# Fitting a helical minibinder to a bacterial acetyltransferase

How can a small protein cover a surface that is both greasy and positively charged? On this bacterial acetyltransferase, the N-terminal helix and nearby loops present leucine, isoleucine and methionine side chains mixed with arginines. Burying hydrocarbon is generally favorable, whereas taking water away from a charge is costly unless a polar partner replaces it.

Target sequence: MLKLLIFRIKWRIKNKSNSTIPRRIFNRNVVSVGKYTYGSLNIFTYGSENEGLEIGSYVSIASGVKFILGGNHHLDTISNFPIKNKVLFQSCVESTSKGKIKIEDDVWIGTDSIILSGVTIGQGAVVGAGSVVSKSVPPYAIVVGNPAKVLKYRFSNDIIEELIKIDYKLIDKKFIENNIYYFDKNAKIEDIKKIVDELNKS

Starting binder sequence: GLMALYQAYLLKAGEVLEREYERDYERYGEAADDIPDRRMDALAYIFADLYHMMTEGTGAERRFAERYMRAELARLRAL

The two are predicted to dock like this:
Amino acid sequence: MLKLLIFRIKWRIKNKSNSTIPRRIFNRNVVSVGKYTYGSLNIFTYGSENEGLEIGSYVSIASGVKFILGGNHHLDTISNFPIKNKVLFQSCVESTSKGKIKIEDDVWIGTDSIILSGVTIGQGAVVGAGSVVSKSVPPYAIVVGNPAKVLKYRFSNDIIEELIKIDYKLIDKKFIENNIYYFDKNAKIEDIKKIVDELNKS
Amino acid sequence: GLMALYQAYLLKAGEVLEREYERDYERYGEAADDIPDRRMDALAYIFADLYHMMTEGTGAERRFAERYMRAELARLRAL
């Protein structure tokens, strides 16, 4: 209880710009979260040096989402069992990671989804509830299933080409208040270009 | 000083939280996990806010933080 409470306090102090809540203790040095992102951080680490999680800004993390940062067994060895650690009790990490998970800005991760090591979920993508993401997701794609596959894209390619120019890290509360009209309507190329132009005036 | 008060409050809040969890777990088993988790979330926001008031706050905010922590610590010690 006390260790997790202290961890959550330290996390909250360093993460005042978002409202994410750690559900487990993890190495804070390999996890970063951008502004306004919310949800539970249920993060599973396995000790590999290349484990990491980078979550962008304006990310929606639904309940039950899991981030699996490693724990891959060797498939090309005689045995896939961690013999050194579990039989010989050696203090070593035998499992591997496919590398950092990266969740780009404006992503929505649906309830009970599992995100595996080494994937990038592109800006504006949607992960359908209960999906297992084992491969990177293109920007503005909707993926579903286990393994997750692209179901469709949110927009036509010409709209996506303009949307990807939005740098969500530049958007703050004041910008939203001054430009709420554009955010409160269906995406149109002319409005996206105006948002991008307004962001670049600073 | 004010950091010592913060640490005393934190330790006592953690002790009370742990005691309440043990009591709830005996009553409800694993279903009790949701109750301490919500209490812990609330405490984490409170302690983070108090920390910022103490280190970056105005004189009024620092005085508020001190009074709040003294009142809460006294309340928790009486439980």

The binder meets the site with its first two helices. Each mutant is compared with the parent, meaning the best design up to that point. All structures and effects described here come from computer prediction, with nothing measured in an experiment.

## 1. Leu43→Glu

What happens when a leucine in binder helix 2 becomes an acid?

Prediction: Leu43→Glu is predicted to bind worse. Leu43 rests against target Leu5, and the mutant has no reliable docking position. A carboxylate probably makes a poor neighbor for that hydrocarbon side chain. Leucine stays.

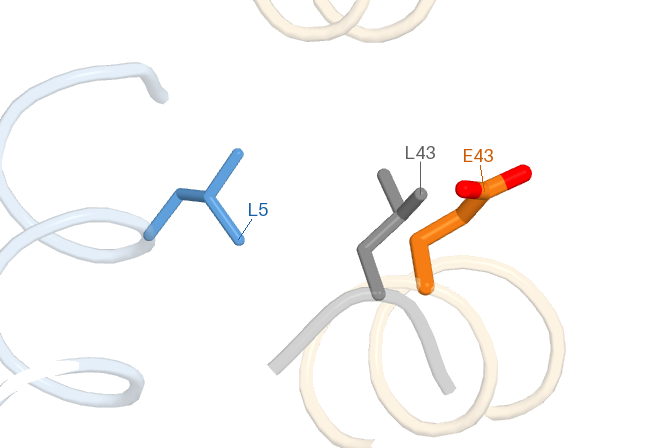
Leu43→Glu overlaid on the parent's pose beside target Leu5, with the old side chain gray, the new one orange and the target residue blue. Each close-up shows one of several predicted models, with close polar atoms joined by dashes; a bond that most other predictions lack is treated as absent in the text.

## 2. Asp37→Trp/Ala44→Trp

How do two tryptophans fare on helix 2?

Prediction: Asp37→Trp/Ala44→Trp is a poorer predicted binder and is dropped. In the parent, Asp37 forms salt bridges with target Arg8 and Arg23 and a backbone hydrogen bond with Arg8, while Ala44 sits against target Arg8 and Ile9. The mutant cannot be placed with confidence. Lost charge pairing, crowding or both could be responsible.

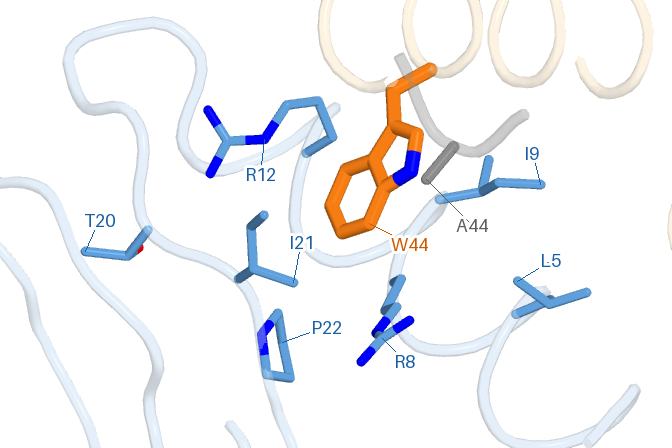
Ala44→Trp among target residues including Leu5, Arg8, Ile9, Arg12 and Ile21.

## 3. Glu18→Ile/Ala48→Asp

What if helix 1 gives up an acid and helix 2 acquires one?

Prediction: With Glu18→Ile/Ala48→Asp, predicted binding is reduced, and neither mutation is kept. Binder Glu18 lies against target Met1, and Ala48 against target Arg12 and Ile13. The mutant's arrangement is uncertain. Despite the nearby arginine, aspartate may be costly to bury beside Ile13, although the two mutations cannot be separated here.

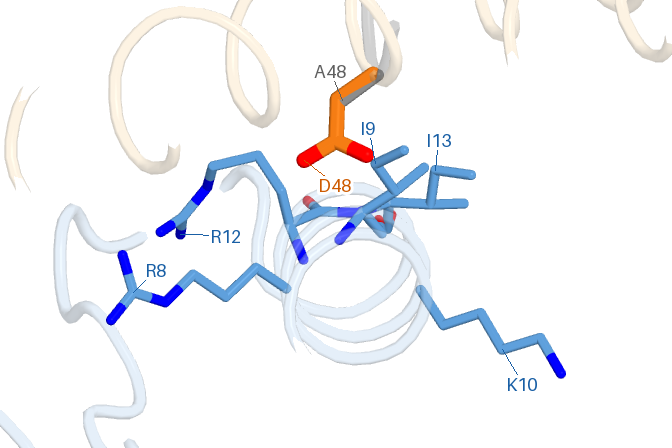
Ala48→Asp overlaid on the parent's pose, with target residues including Ile9, Arg12 and Ile13.

## 4. Glu18→Trp

What does an aromatic ring do at binder position 18?

Prediction: Glu18→Trp is predicted to bind worse. The glutamate touches target Met1, but with tryptophan no dependable complex emerges. Both mutants with a hydrophobic residue here fall behind, which may reflect a preference for a polar side chain. The parent is retained.

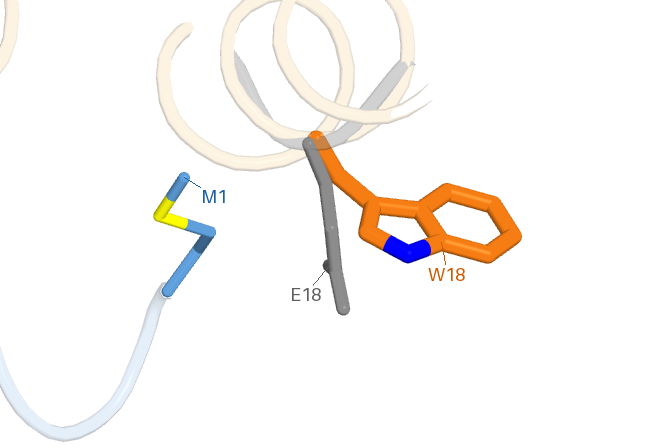
Glu18→Trp overlaid on the parent's pose near target Met1.

## 5. Glu22→Arg

Does reversing a charge on helix 1 matter?

Prediction: Glu22→Arg is a far better predicted binder and becomes the parent. Neither the old nor the new side chain makes a consistent contact with the target. Elsewhere, binder Asp37 loses its backbone hydrogen bond with target Arg8. The contacts do not explain the gain.

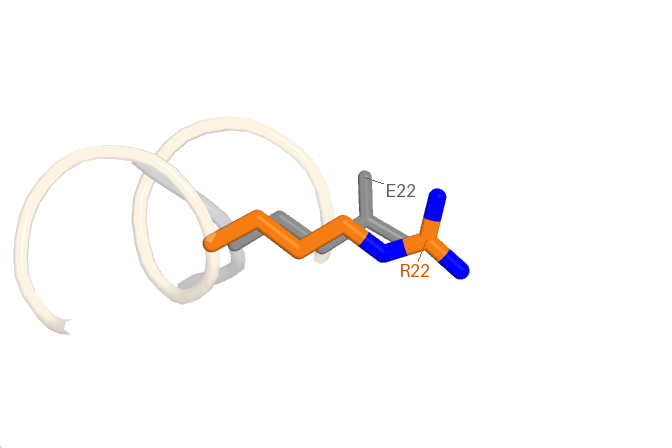
Glu22→Arg, with no target residue near enough to be drawn.

## 6. Gly14→Ala/Pro36→Val

What follows from replacing a glycine and a proline in the binder's helices?

Prediction: Gly14→Ala/Pro36→Val greatly improves predicted binding. Ala14, like the glycine, only grazes target Leu2 and Leu5. Val36 settles against target Met1, which the parent's proline merely brushes. Closer packing may help, as may alanine's greater tendency to form a helix, but neither mutation can be credited alone. Both join Arg22 in the new parent.

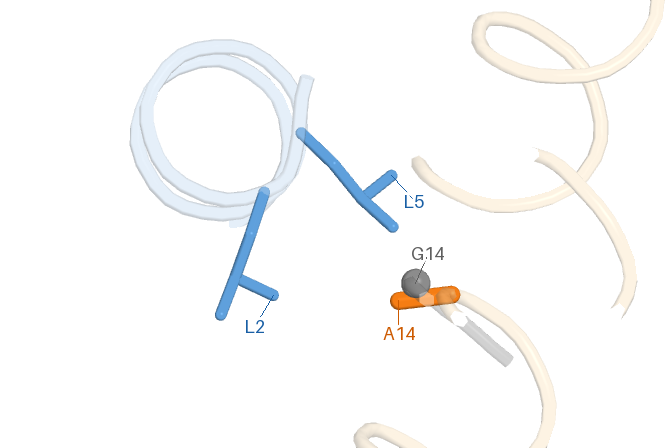
Gly14→Ala beside target Leu2 and Leu5.

## 7. Asp41→Ala

What is the effect of trimming this aspartate to a methyl group?

Prediction: Asp41→Ala is predicted to bind far worse. Asp41, on helix 2, pairs with target Arg8 and Arg23 and leans on Ile21. Without it, the binder finds no convincing position. This single mutation suggests that a carboxylate between the arginines anchors the interface, and Asp41 stays.

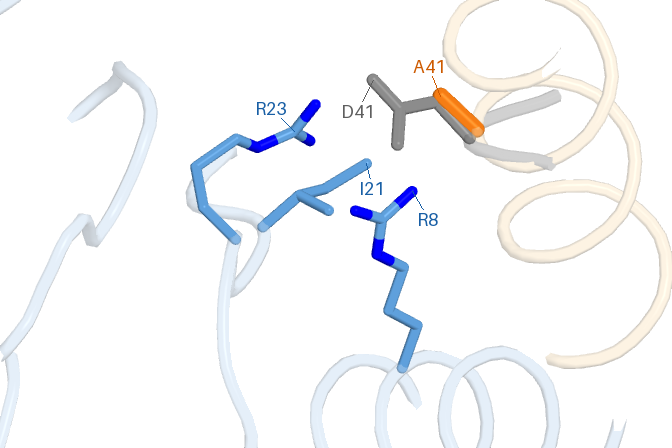
Asp41→Ala overlaid on the parent's pose with target Arg8, Ile21 and Arg23.

## 8. Asp37→Pro

How does proline behave one helical turn earlier?

Prediction: For Asp37→Pro, predicted binding is sharply reduced. The aspartate's salt bridges to target Arg8 and Arg23 give way to glancing contacts. Proline cannot balance their charge, and its ring may also disturb the start of helix 2. The mutation is discarded.

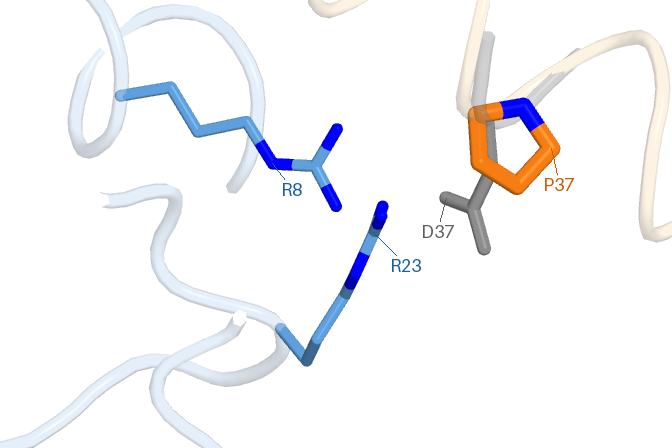
Asp37→Pro with target Arg8 and Arg23.

## 9. Leu10→Tyr

What if a leucine on helix 1 becomes aromatic?

Prediction: Leu10→Tyr is a much poorer predicted binder, so leucine remains. Leu10 nestles against target Leu5 and Ile9, whereas the mutant's placement is unresolved. A longer, rigid side chain ending in a hydroxyl probably fits this aliphatic patch badly.

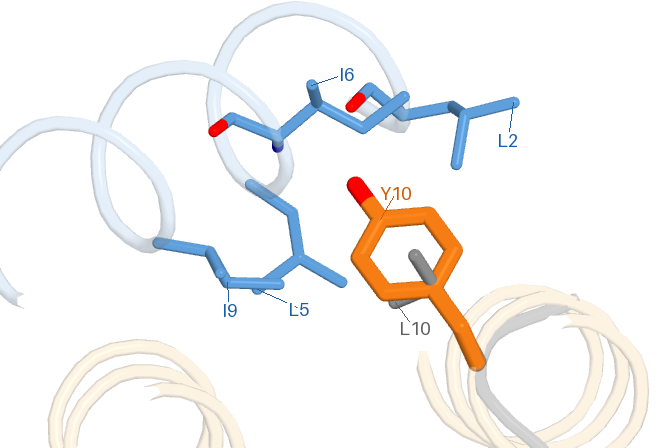
Leu10→Tyr overlaid on the parent's pose with target Leu2, Leu5, Ile6 and Ile9.

## 10. Phe47→Ile/Tyr51→Leu

How do aliphatic side chains compare with two rings on helix 2?

Prediction: Phe47→Ile/Tyr51→Leu is predicted to bind much worse and is set aside. Phe47 covers target Ile9 and Tyr51 covers target Ile13, while the mutant yields no trustworthy complex. The replacements are hydrophobic too, so reach or shape seems to matter at one or both positions.

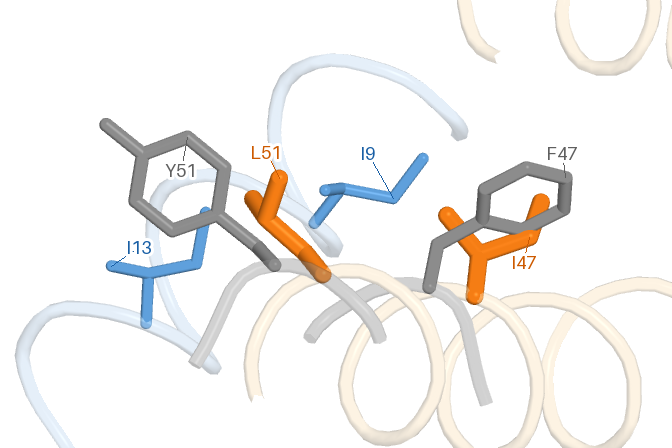
Phe47→Ile/Tyr51→Leu with target Ile9 and Ile13.

## 11. Ala48→Trp

What does a much larger side chain do at binder position 48?

Prediction: Ala48→Trp strongly reduces predicted binding. The alanine's methyl group sits against target Arg12 and Ile13, and the mutant does not dock reliably. Together with the earlier mutant carrying aspartate here, this suggests a close approach with little spare room. Alanine is kept.

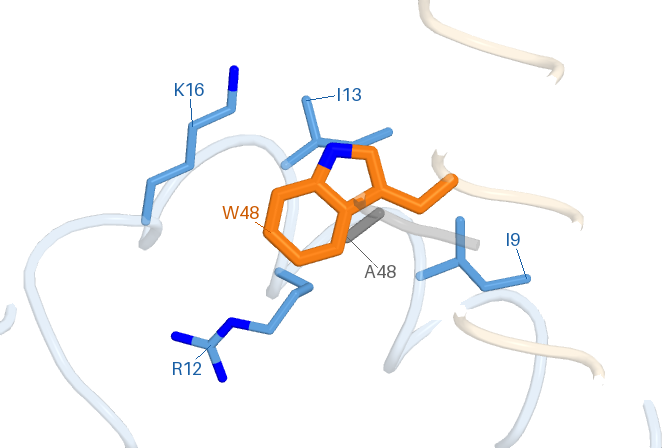
Ala48→Trp with target Ile9, Arg12, Ile13 and Lys16.

## 12. Val36→Thr/Asp37→Trp

What happens when two neighbors early in helix 2 change together?

Prediction: Val36→Thr/Asp37→Trp is a poorer predicted binder, and the parent stands. Threonine preserves valine's contact with target Met1. Trp37 lies against target Arg8, but the salt bridges to Arg8 and Arg23 are gone. Their loss is a plausible cause, since every mutant lacking Asp37 trails its parent, though threonine's hydroxyl may contribute.

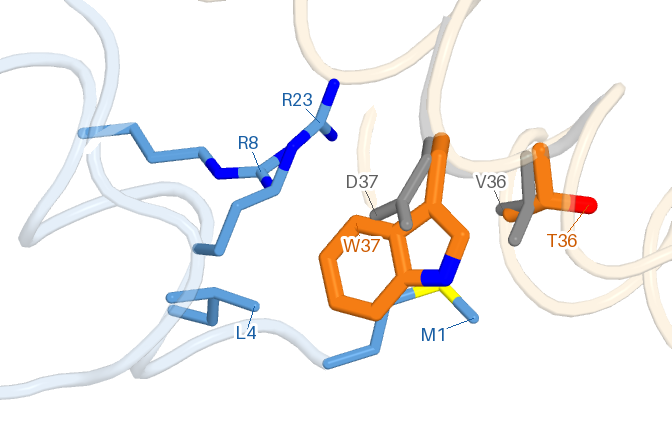
Val36→Thr/Asp37→Trp with target Met1, Leu4, Arg8 and Arg23.

## 13. Met40→Arg

How does one long, flexible side chain substitute for another?

Prediction: Met40→Arg is predicted to bind far worse. Met40 touches target Met1, Leu4, Leu5 and Arg8. Arginine still reaches the leucines, but it loses Met1 and brings a positive charge close to Arg8. Repulsion and reduced packing are the likely costs. Methionine stays.

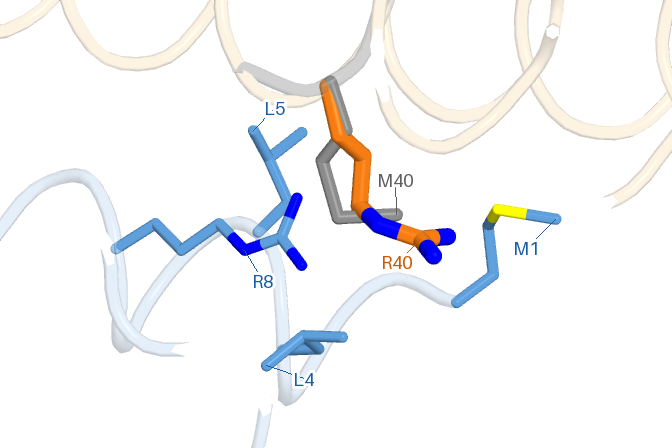
Met40→Arg with target Met1, Leu4, Leu5 and Arg8.

## 14. Tyr21→Phe/Val36→Trp

What comes of altering two binder residues around target Met1?

Prediction: With Tyr21→Phe/Val36→Trp, predicted binding is greatly reduced. Phe21 contacts Met1 as tyrosine does, but Trp36 has no lasting contact with the target. Farther along, binder Asp41 loses its salt bridges to target Arg8 and Arg23, and binder Tyr45 leaves target Ile21. The bulky ring may shift helix 2, although the missing hydroxyl could also matter. Neither mutation is adopted.

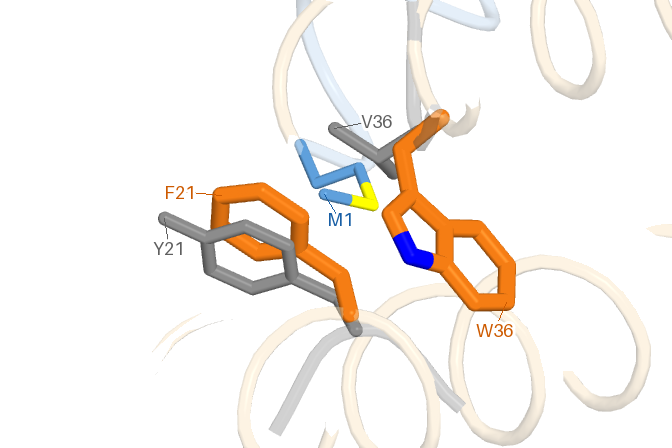
Tyr21→Phe/Val36→Trp with target Met1.

## 15. Val36→Phe

What does a ring at binder position 36 do by itself?

Prediction: Val36→Phe is predicted to bind worse, and valine is retained. Phenylalanine keeps the contact with target Met1, yet binder Asp41 again parts from both arginines, and Tyr45 from target Ile21. The repeated pattern suggests that bulk at position 36 displaces contacts farther along the helix.

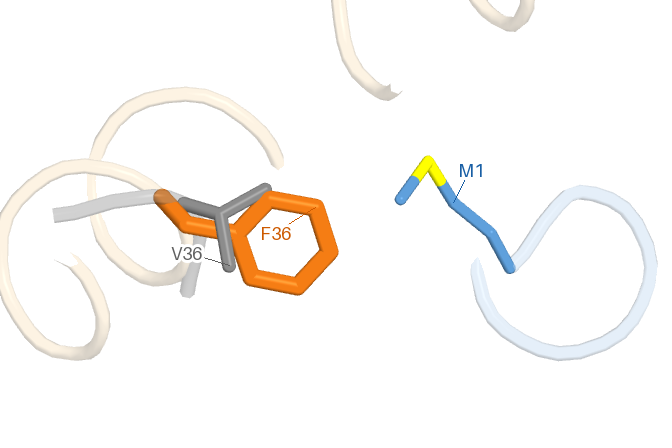
Val36→Phe with target Met1.

## The resulting design

The best design carries Gly14→Ala/Glu22→Arg/Pro36→Val. It is predicted to bind far better than the starting binder, and its interface is modelled with confidence.

Final binder sequence: GLMALYQAYLLKAAEVLEREYRRDYERYGEAADDIVDRRMDALAYIFADLYHMMTEGTGAERRFAERYMRAELARLRAL

Several unchanged binder residues have contacts absent at the start. Leu17 meets target Met1. Tyr45 reaches target Ile21 and hydrogen-bonds to the backbone of Ser19. His52 lies against target Ile13 and Lys16 and hydrogen-bonds to the Ile13 backbone.

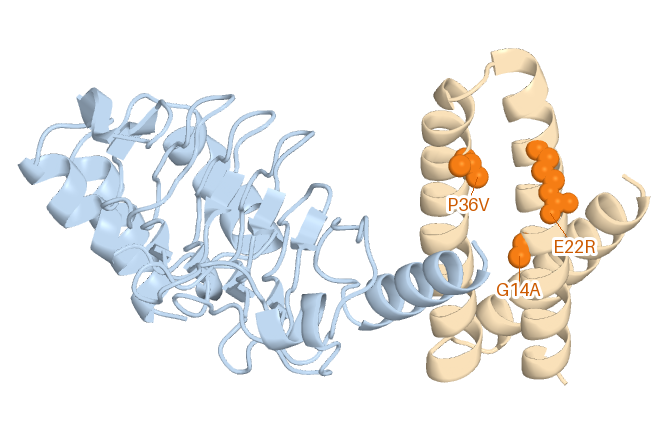
The whole final complex, with the target pale blue, the binder pale orange and the side chains from Gly14→Ala/Glu22→Arg/Pro36→Val as orange spheres.

## What this target wants from a binder

The predictions favor acids at binder positions 37 and 41, facing target Arg8 and Arg23, beside a closely fitted hydrophobic face. On that face, Leu10, Met40 and Leu43 surround target Leu5, while the rings of Phe47 and Tyr51, tested only together, cover target Ile9 and Ile13. Small side chains appear to suit position 48 and, less certainly, 44. A compact hydrophobic residue at 36 is favored in combination with Ala14, and Arg22 helps for reasons the contacts leave open.

The predictions argue against removing either aspartate, putting positive charge at 40 or negative charge at 43, and introducing aromatic bulk at 10, 18, 36 or 48.